# Fitting a minibinder to the molybdopterin synthase catalytic subunit

How can a small helical protein grip a surface where aromatic rings lie among charged side chains? This site on the molybdopterin synthase catalytic subunit from Alphaproteobacteria mixes tryptophans and tyrosines with lysines and acidic residues, and any polar group that a binder covers must give up some of its contact with water.

The target sequence is: MIKIQKEDFNLENEISFIKSQHSNIGAVSTFVGYVRNINDKKNVTSIDLEVYPEMAEKSLLEICDQAKKNWKLIDILVIHRFGALNVNQKIVLVATFAIHRHDSMAACNYIMDYLKQDAPFWKKEYYDNDYKWLQNTTKTI

The starting minibinder, 75 residues long, is: SDEELIREIEDIIRELEGSEFASERQLEYVEFAKEILEDFKSGKVSRSLAEQLLYNLRKARAFQREETARLRRLQ

In silico complex, binder last:
């Protein structure tokens, strides 16, 4: 399941919902990205994340489908936010569900490598009286 | 050249804005891209970052062209 949304999400609720639909999940691997308050020795006050959501969703679907071919997965959840985010808010969740930890961990890393390298997210970081642009927002934490 | 980069970015932006099936989210993305372009023109954005914007816009154009073709087949 892929969700590209402005709204925050509850990590525990999202994972629990998927676990309630399956009886054979032995492992869940997760990555959670957050907005940090320091970048390049400056206090970041907020960020603005932008993406073309339909294109990003299609690209993420393709990567998740490839992960299912490479590893024995039960389910995948990717939630990526966009819009205005404050320090300490969640940016992204990648959760991979498998019978065995090896499959869940490898697939989670594979999906995160895509998000760091090729995902078309843009970040505008605000600090004090200025801002700067960054690309591949998950790389710059 | 910087002028060639700017022209290609502007051309893609016009195509995305004028597309038959442009979503509200596509139009918001285009406005965001325009902001980056203006910051490039003013020297606030590096050439490298502007080239990455062009790369992403080329992908968005390809996606939108594919979606337009698909949606026309459904009509």
């Amino acid at each position: 399941m892929i969700k590209i949304q402005k709204e925050d999400f509850n990590l525990e609720n999202e994972i629990s919902f998927i676990k309630s639909q399956h009886s054979n999940i032995g492992a869940v691997s997760t990555f959670v990205g957050y907005v940090r308050n320091i970048n390049d020795k400056k206090n970041v006050t907020s960020i603005d994340l932008e993406v073309y959501p339909e294109m990003a969703e299609k690209s993420l679907l393709e990567i998740c489908d490839q992960a299912k071919k490479n590893w024995k997965l039960i389910d995948i959840l990717v939630i990526h936010r966009f819009g205005a985010l404050n320090v300490n808010q969640k940016i992204v969740l990648v959760a991979t569900f498998a019978i065995h930890r090896h499959d869940s961990m490898a697939a989670c890393n594979y999906i995160m490598d895509y998000l760091k390298q090729d995902a078309p997210f843009w970040k505008k970081e605000y600090y004090d009286n200025d801002y700067k642009w960054l690309q591949n927002t998950t790389k710059t934490i | 050249s910087d002028e060639e980069l700017i022209r290609e970015i502007e051309d893609i932006i016009r195509e995305l804005e004028g597309s038959e099936f442009a979503s509200e989210r596509q139009l918001e993305y285009v406005e965001f891209a325009k902001e980056i372009l203006e910051d490039f023109k003013s020297g606030k954005v590096s050439r490298s970052l502007a080239e990455q914007l062009l790369y992403n816009l080329r992908k968005a154009r390809a996606f939108q062209r594919e979606e337009t073709a698909r949606l026309r087949r459904l009509q």

All structures and binding effects described here are computed rather than measured. Each step makes one mutation in the template, meaning the best design so far.

## 1. Glu35 to Asp

Does changing Glu35 to Asp give the target a stronger partner than the template? No, it is predicted to give an equivalent one.

In the binder's second helix, Glu35 forms a salt bridge with target Lys124 and rests against target Trp133. Aspartate, one carbon shorter, keeps the ring contact but loses the bridge, which suggests that this charge pair adds little. The template keeps Glu35.

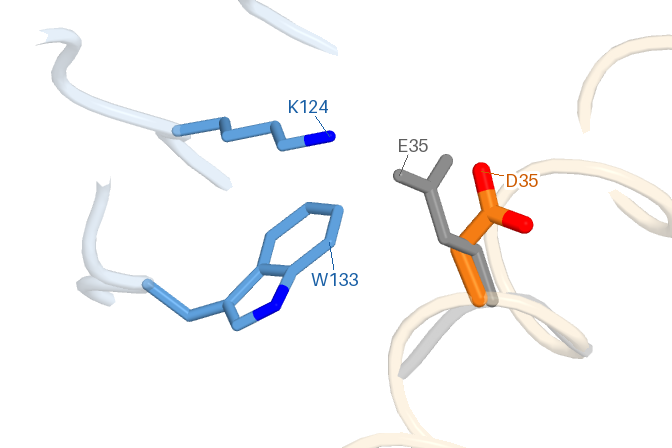
Glu35 to Asp, with the old side chain in gray, the new one in orange, and target Lys124 and Trp133 in blue. In every panel, a dashed line is a polar contact in that particular model; the text follows the consensus of the predictions, so the two can differ.

## 2. Asp39 to Phe

Is Asp39 to Phe an improvement or a regression? It is a regression in predicted binding.

Asp39, also in the binder's second helix, hydrogen-bonds to target Tyr131 and Trp133 and lies against the tyrosine. Phenylalanine cannot accept those bonds, and it has no reliably modelled position. The aromatic neighbours probably need a partner for their polar groups here, so Asp39 stays.

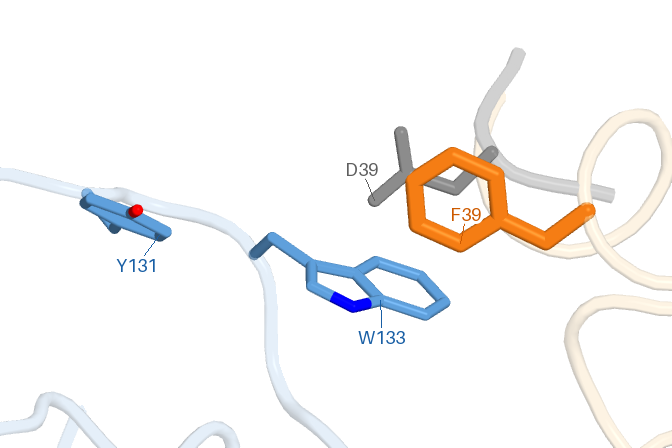
Asp39 to Phe beside target Tyr131 and Trp133.

## 3. Gln52 to Pro

What should we expect from Gln52 to Pro? Binding is predicted to be impaired relative to the template.

Gln52, in the binder's third helix, leans on target Trp122. Proline touches both that ring and target Gln135, but elsewhere binder Lys44 loses its hydrogen bond to the backbone of target Tyr131. Because proline lacks the amide hydrogen that a helix uses, a disturbed backbone is a plausible cause. The mutation is dropped.

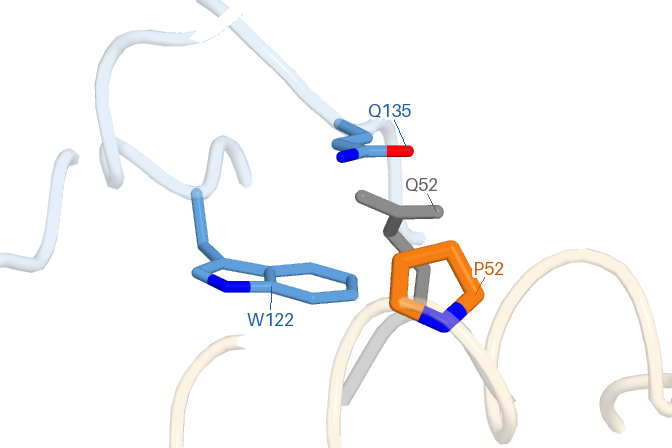
Gln52 to Pro with target Trp122 and Gln135.

## 4. Arg25 to Gly

Should Arg25 to Gly go into an affinity-maturation round? Yes, it is predicted to boost binding.

Arg25, in the binder's second helix, lies against target Pro53 and Phe82 but brings its positive charge close to target Lys6. Glycine only grazes target Glu50, Val51 and Pro53. Meanwhile, binder Asp39 settles against target Trp133, and binder Glu28 comes near the similarly charged Glu50 of the target. Relief from the repulsion with Lys6 may outweigh both the lost packing and this new acidic pairing. Gly25 joins the template.

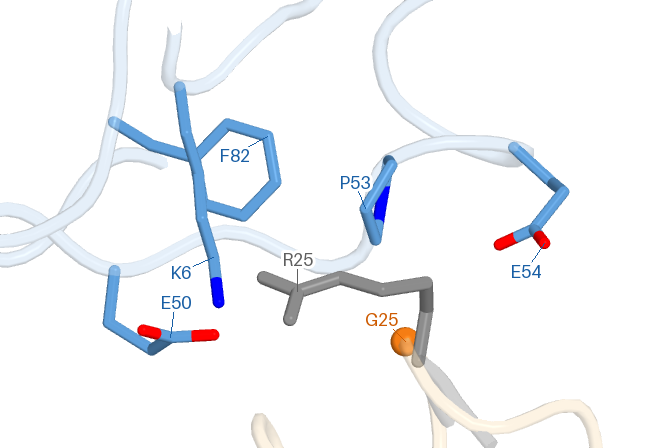
Arg25 to Gly among target Lys6, Glu50, Pro53, Glu54 and Phe82.

## 5. Ala22 to Pro

Does the Ala22 to Pro variant retain, exceed or fall short of the template's binding? It is expected to retain it.

Neither residue makes lasting contact with the target from this binder loop, and loops often accommodate proline more easily than helices do. Binder Gln64 gains a hydrogen bond to target Tyr52, while binder Asp39 loses its packing against target Trp133. With no clear net benefit, Ala22 stays.

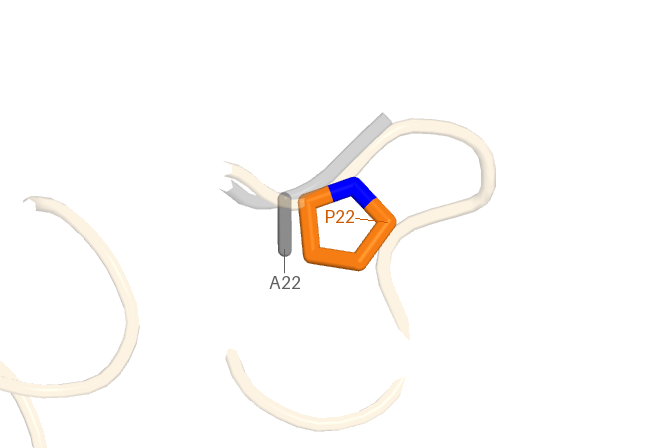
Ala22 to Pro, with no target residue near enough to be drawn.

## 6. Gln52 to Ser

Would Gln52 to Ser make the binder a stronger partner? No, the two are modelled as about equal.

Serine keeps glutamine's contact with target Trp122 and also meets target Gln135. Binder Asn56 gains contact with that tryptophan, binder Glu28 is no longer near target Glu50, and binder Asp39 stops packing against target Trp133. A short side chain seems sufficient here, but the template keeps Gln52.

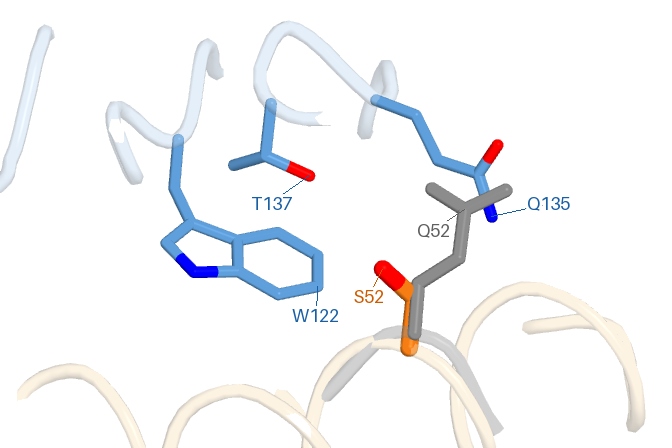
Gln52 to Ser near target Trp122, Gln135 and Thr137.

## 7. Asp39 to Ser

Is Asp39 to Ser an advance or a setback? For computed binding, it is a setback.

Serine makes no stable contact, giving up aspartate's hydrogen bonds and packing with target Tyr131 and Trp133. Binder Ile36 also loses contact with target Trp122, and binder Lys44 loses its salt bridge to target Asp130. Separating binder Glu28 from target Glu50 does not compensate. Since both a large ring and a small hydroxyl fare worse, aspartate's reach and bonding probably matter, and it is retained.

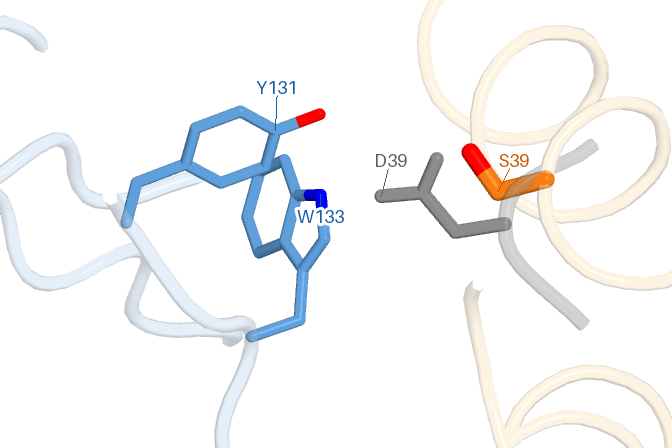
Asp39 to Ser beside target Tyr131 and Trp133.

## 8. Lys44 to Ile

How is Lys44 to Ile likely to fare? Its predicted binding is comparable to the template's.

From a binder loop, Lys44 pairs with target Asp130, hydrogen-bonds to the backbone of target Tyr131 and lies along that residue. Isoleucine merely brushes the tyrosine, while binder Asn56 gains contact with target Trp122. The lysine's bonds may be worth little in competition with water, though the contacts alone do not explain the tie. Lys44 stays.

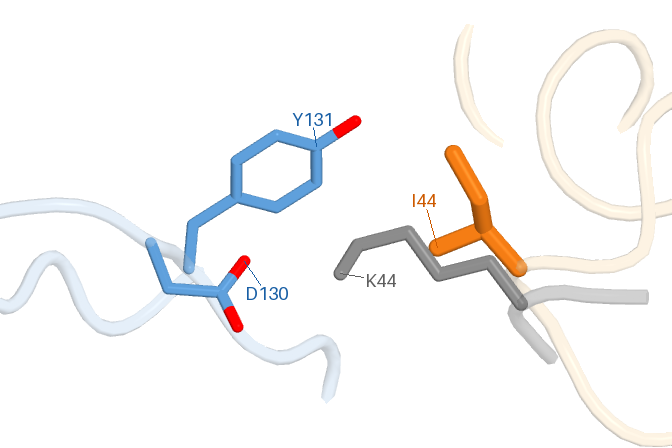
Lys44 to Ile with target Asp130 and Tyr131.

## 9. Gln52 to Met

Does Gln52 to Met belong in an affinity-maturation round? It is optional, as modelled binding seems unaffected.

Methionine rests on target Gln135 in place of target Trp122, and binder Asp39 loses its packing against target Trp133. A greasier side chain of similar length apparently trades one modest contact for another. The template is unchanged.

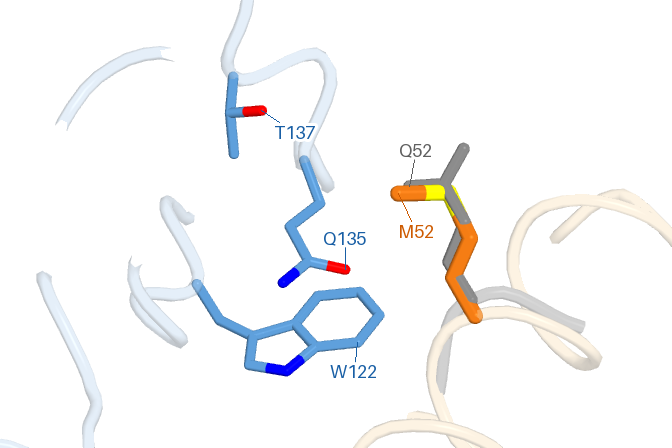
Gln52 to Met near target Trp122, Gln135 and Thr137.

## 10. Asn56 to Tyr

Does Asn56 to Tyr match, surpass or trail the template? It roughly matches it in predicted binding.

Asn56, in the binder's third helix, only skims target Pro120 and Trp122. Tyrosine presses against both and hydrogen-bonds to the backbone of target Asp118, although binder Asp39 no longer packs against target Trp133. The cost of ordering a larger side chain and stripping water from it may cancel the gain. Asn56 remains.

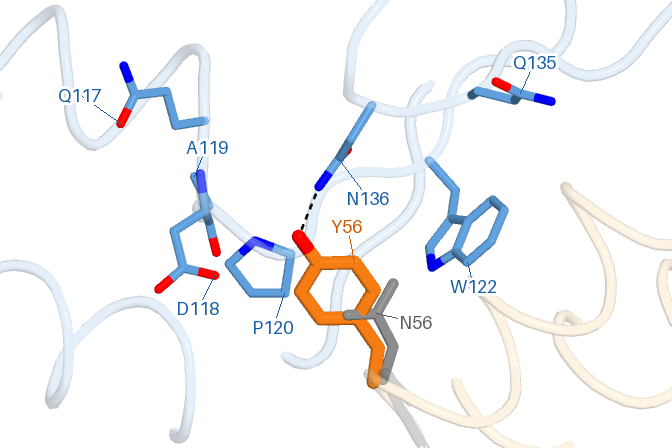
Asn56 to Tyr among target residues including Asp118, Pro120 and Trp122.

## 11. Gln64 to Arg

Does Gln64 to Arg offer the target a stronger partner? No, the prediction is for an equivalent one.

Both side chains make only glancing contact with target Tyr52 from the binder's third helix, and the mutation removes the packing of binder Asp39 against target Trp133. The added charge finds no acidic partner on the target, which may be why it brings no benefit. Gln64 is kept.

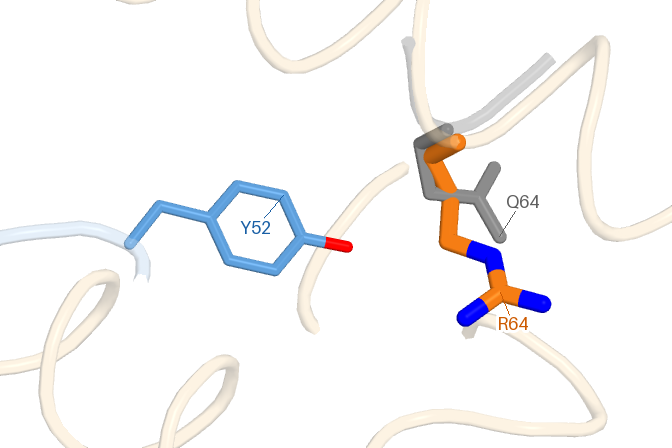
Gln64 to Arg beside target Tyr52.

## 12. Phe63 to Val

Is Phe63 to Val a gain or a loss for binding? It is predicted to be a large loss.

Phe63, in the binder's third helix, fits against target Tyr52, Glu54, Met55 and Lys58. Valine touches the same patch but no longer reaches the lysine. Binder Ser23 also loses its hydrogen bond to target Glu54, and new contacts from binder Gln26 to that glutamate and binder Lys59 to target Met55 do not rescue the design. The broad ring probably fills space that small, branched valine cannot, and valine also suits helices less well. Phe63 stays.

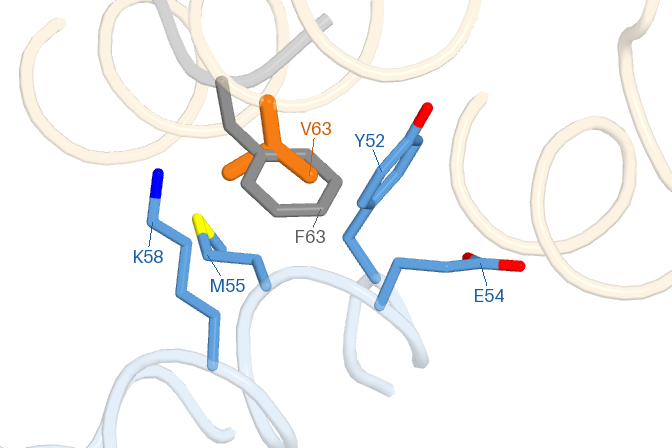
Phe63 to Val with target Tyr52, Glu54, Met55 and Lys58.

## 13. Gln26 to Leu

What is the expected effect of Gln26 to Leu? Binding is predicted to improve over the template.

Gln26, in the binder's second helix, lies against target Tyr52 and hydrogen-bonds to it. Leucine keeps the packing, and binder Gln64 now supplies a hydrogen bond to the tyrosine. This division of labour may explain the gain, since the ring gets a nonpolar neighbour while the residue still has a polar partner. Binder Asp39 loses its packing against target Trp133 but keeps its hydrogen bonds. Leu26 joins Gly25 in the template.

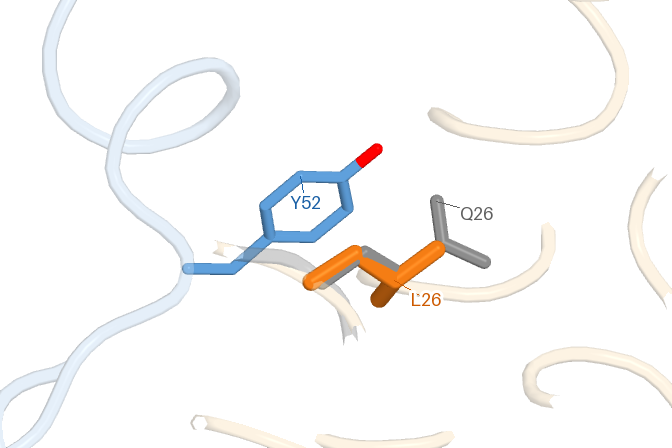
Gln26 to Leu beside target Tyr52.

## 14. Glu35 to Ser

Is Glu35 to Ser worth including in affinity maturation? It is optional, since computed binding hardly changes.

Serine still touches target Trp133 but gives up the salt bridge to target Lys124, and binder Phe32 loses contact with target Asp48. As with aspartate at this position, the bridge appears dispensable. The template keeps Glu35.

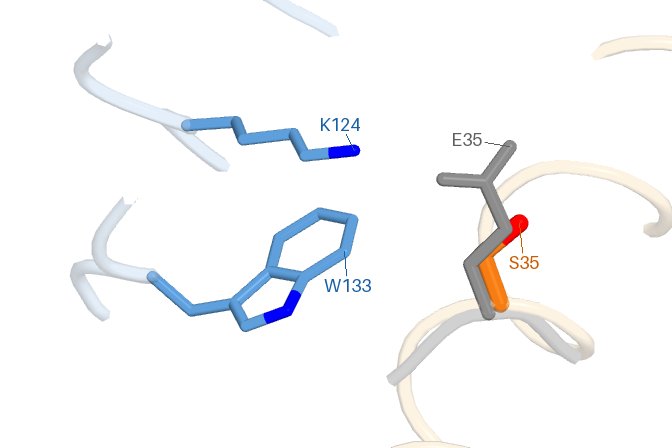
Glu35 to Ser with target Lys124 and Trp133.

## 15. Gln52 to Ile

Does Gln52 to Ile preserve, raise or lower binding? It is predicted to preserve it.

In the current template, Gln52 contacts target Trp122 and Gln135, and isoleucine does the same. As methionine suggests too, extra hydrophobicity seems to earn nothing here. The mutation is not carried forward.

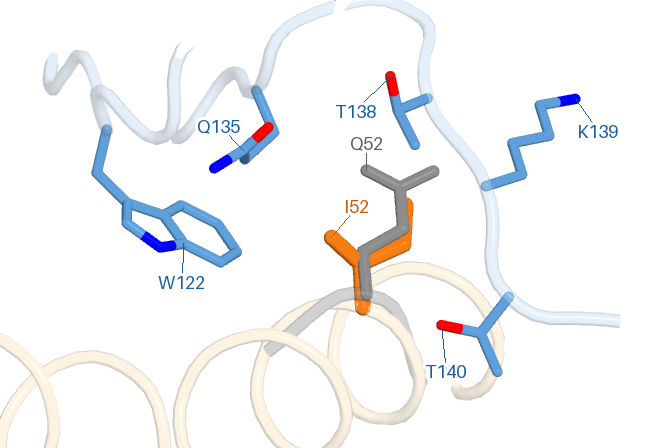
Gln52 to Ile among target residues including Trp122 and Gln135.

## 16. Gln52 to Gly

Would Gln52 to Gly yield a stronger partner? No, one of about the same predicted strength.

Glutamine's packing gives way to faint contact with target Trp122, Gln135 and Thr140. The side chain therefore seems to contribute little, which supports reading proline's penalty as a backbone effect. Gln52 remains.

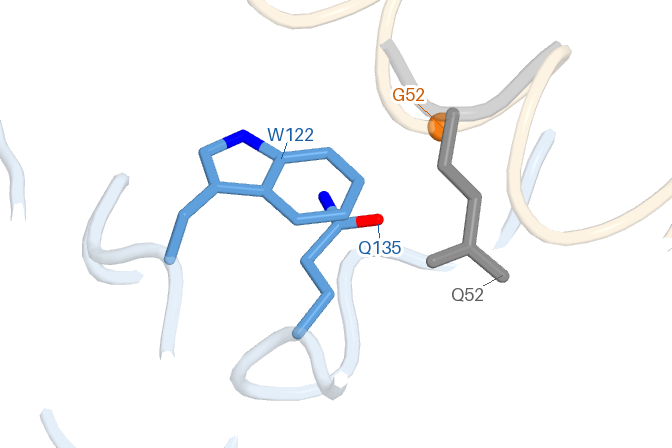
Gln52 to Gly with target Trp122 and Gln135.

## What this target wants from a binder

The best design overall carries Arg25 to Gly and Gln26 to Leu. It ranks far above the start in predicted binding, and its interface is modelled with confidence.

Its sequence is: SDEELIREIEDIIRELEGSEFASEGLLEYVEFAKEILEDFKSGKVSRSLAEQLLYNLRKARAFQREETARLRRLQ

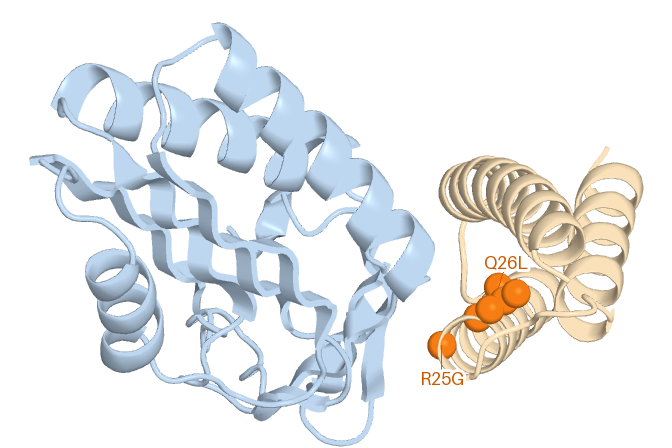
The final complex, with the target in pale blue, the binder in pale orange and the side chains that differ from the start as orange spheres.

The predictions favor nonpolar cover around target Tyr52 and Met55, with a broad ring at binder position 63 and leucine at 26, while binder Gln64 hydrogen-bonds to the tyrosine. At target Tyr131 and Trp133, they favor the hydrogen-bonding carboxylate of binder Asp39. Binder Phe32, Ile36, Val45, Leu49 and Leu53 cover the patch formed by target Trp122 and Trp133, and binder Tyr29 meets target Val51 and Tyr52, though no step tests these binder residues.

Near target Lys6, which pairs with binder Glu28 in the final design, glycine is favored over arginine at binder position 25. Binder positions 22, 35, 44, 56 and 64 tolerate the replacements tried, and 52 tolerates all those tried except proline. The predictions argue against positive charge beside target Lys6, proline at binder position 52, giving up the hydrogen bonds of binder Asp39 and, most strongly, shrinking binder Phe63.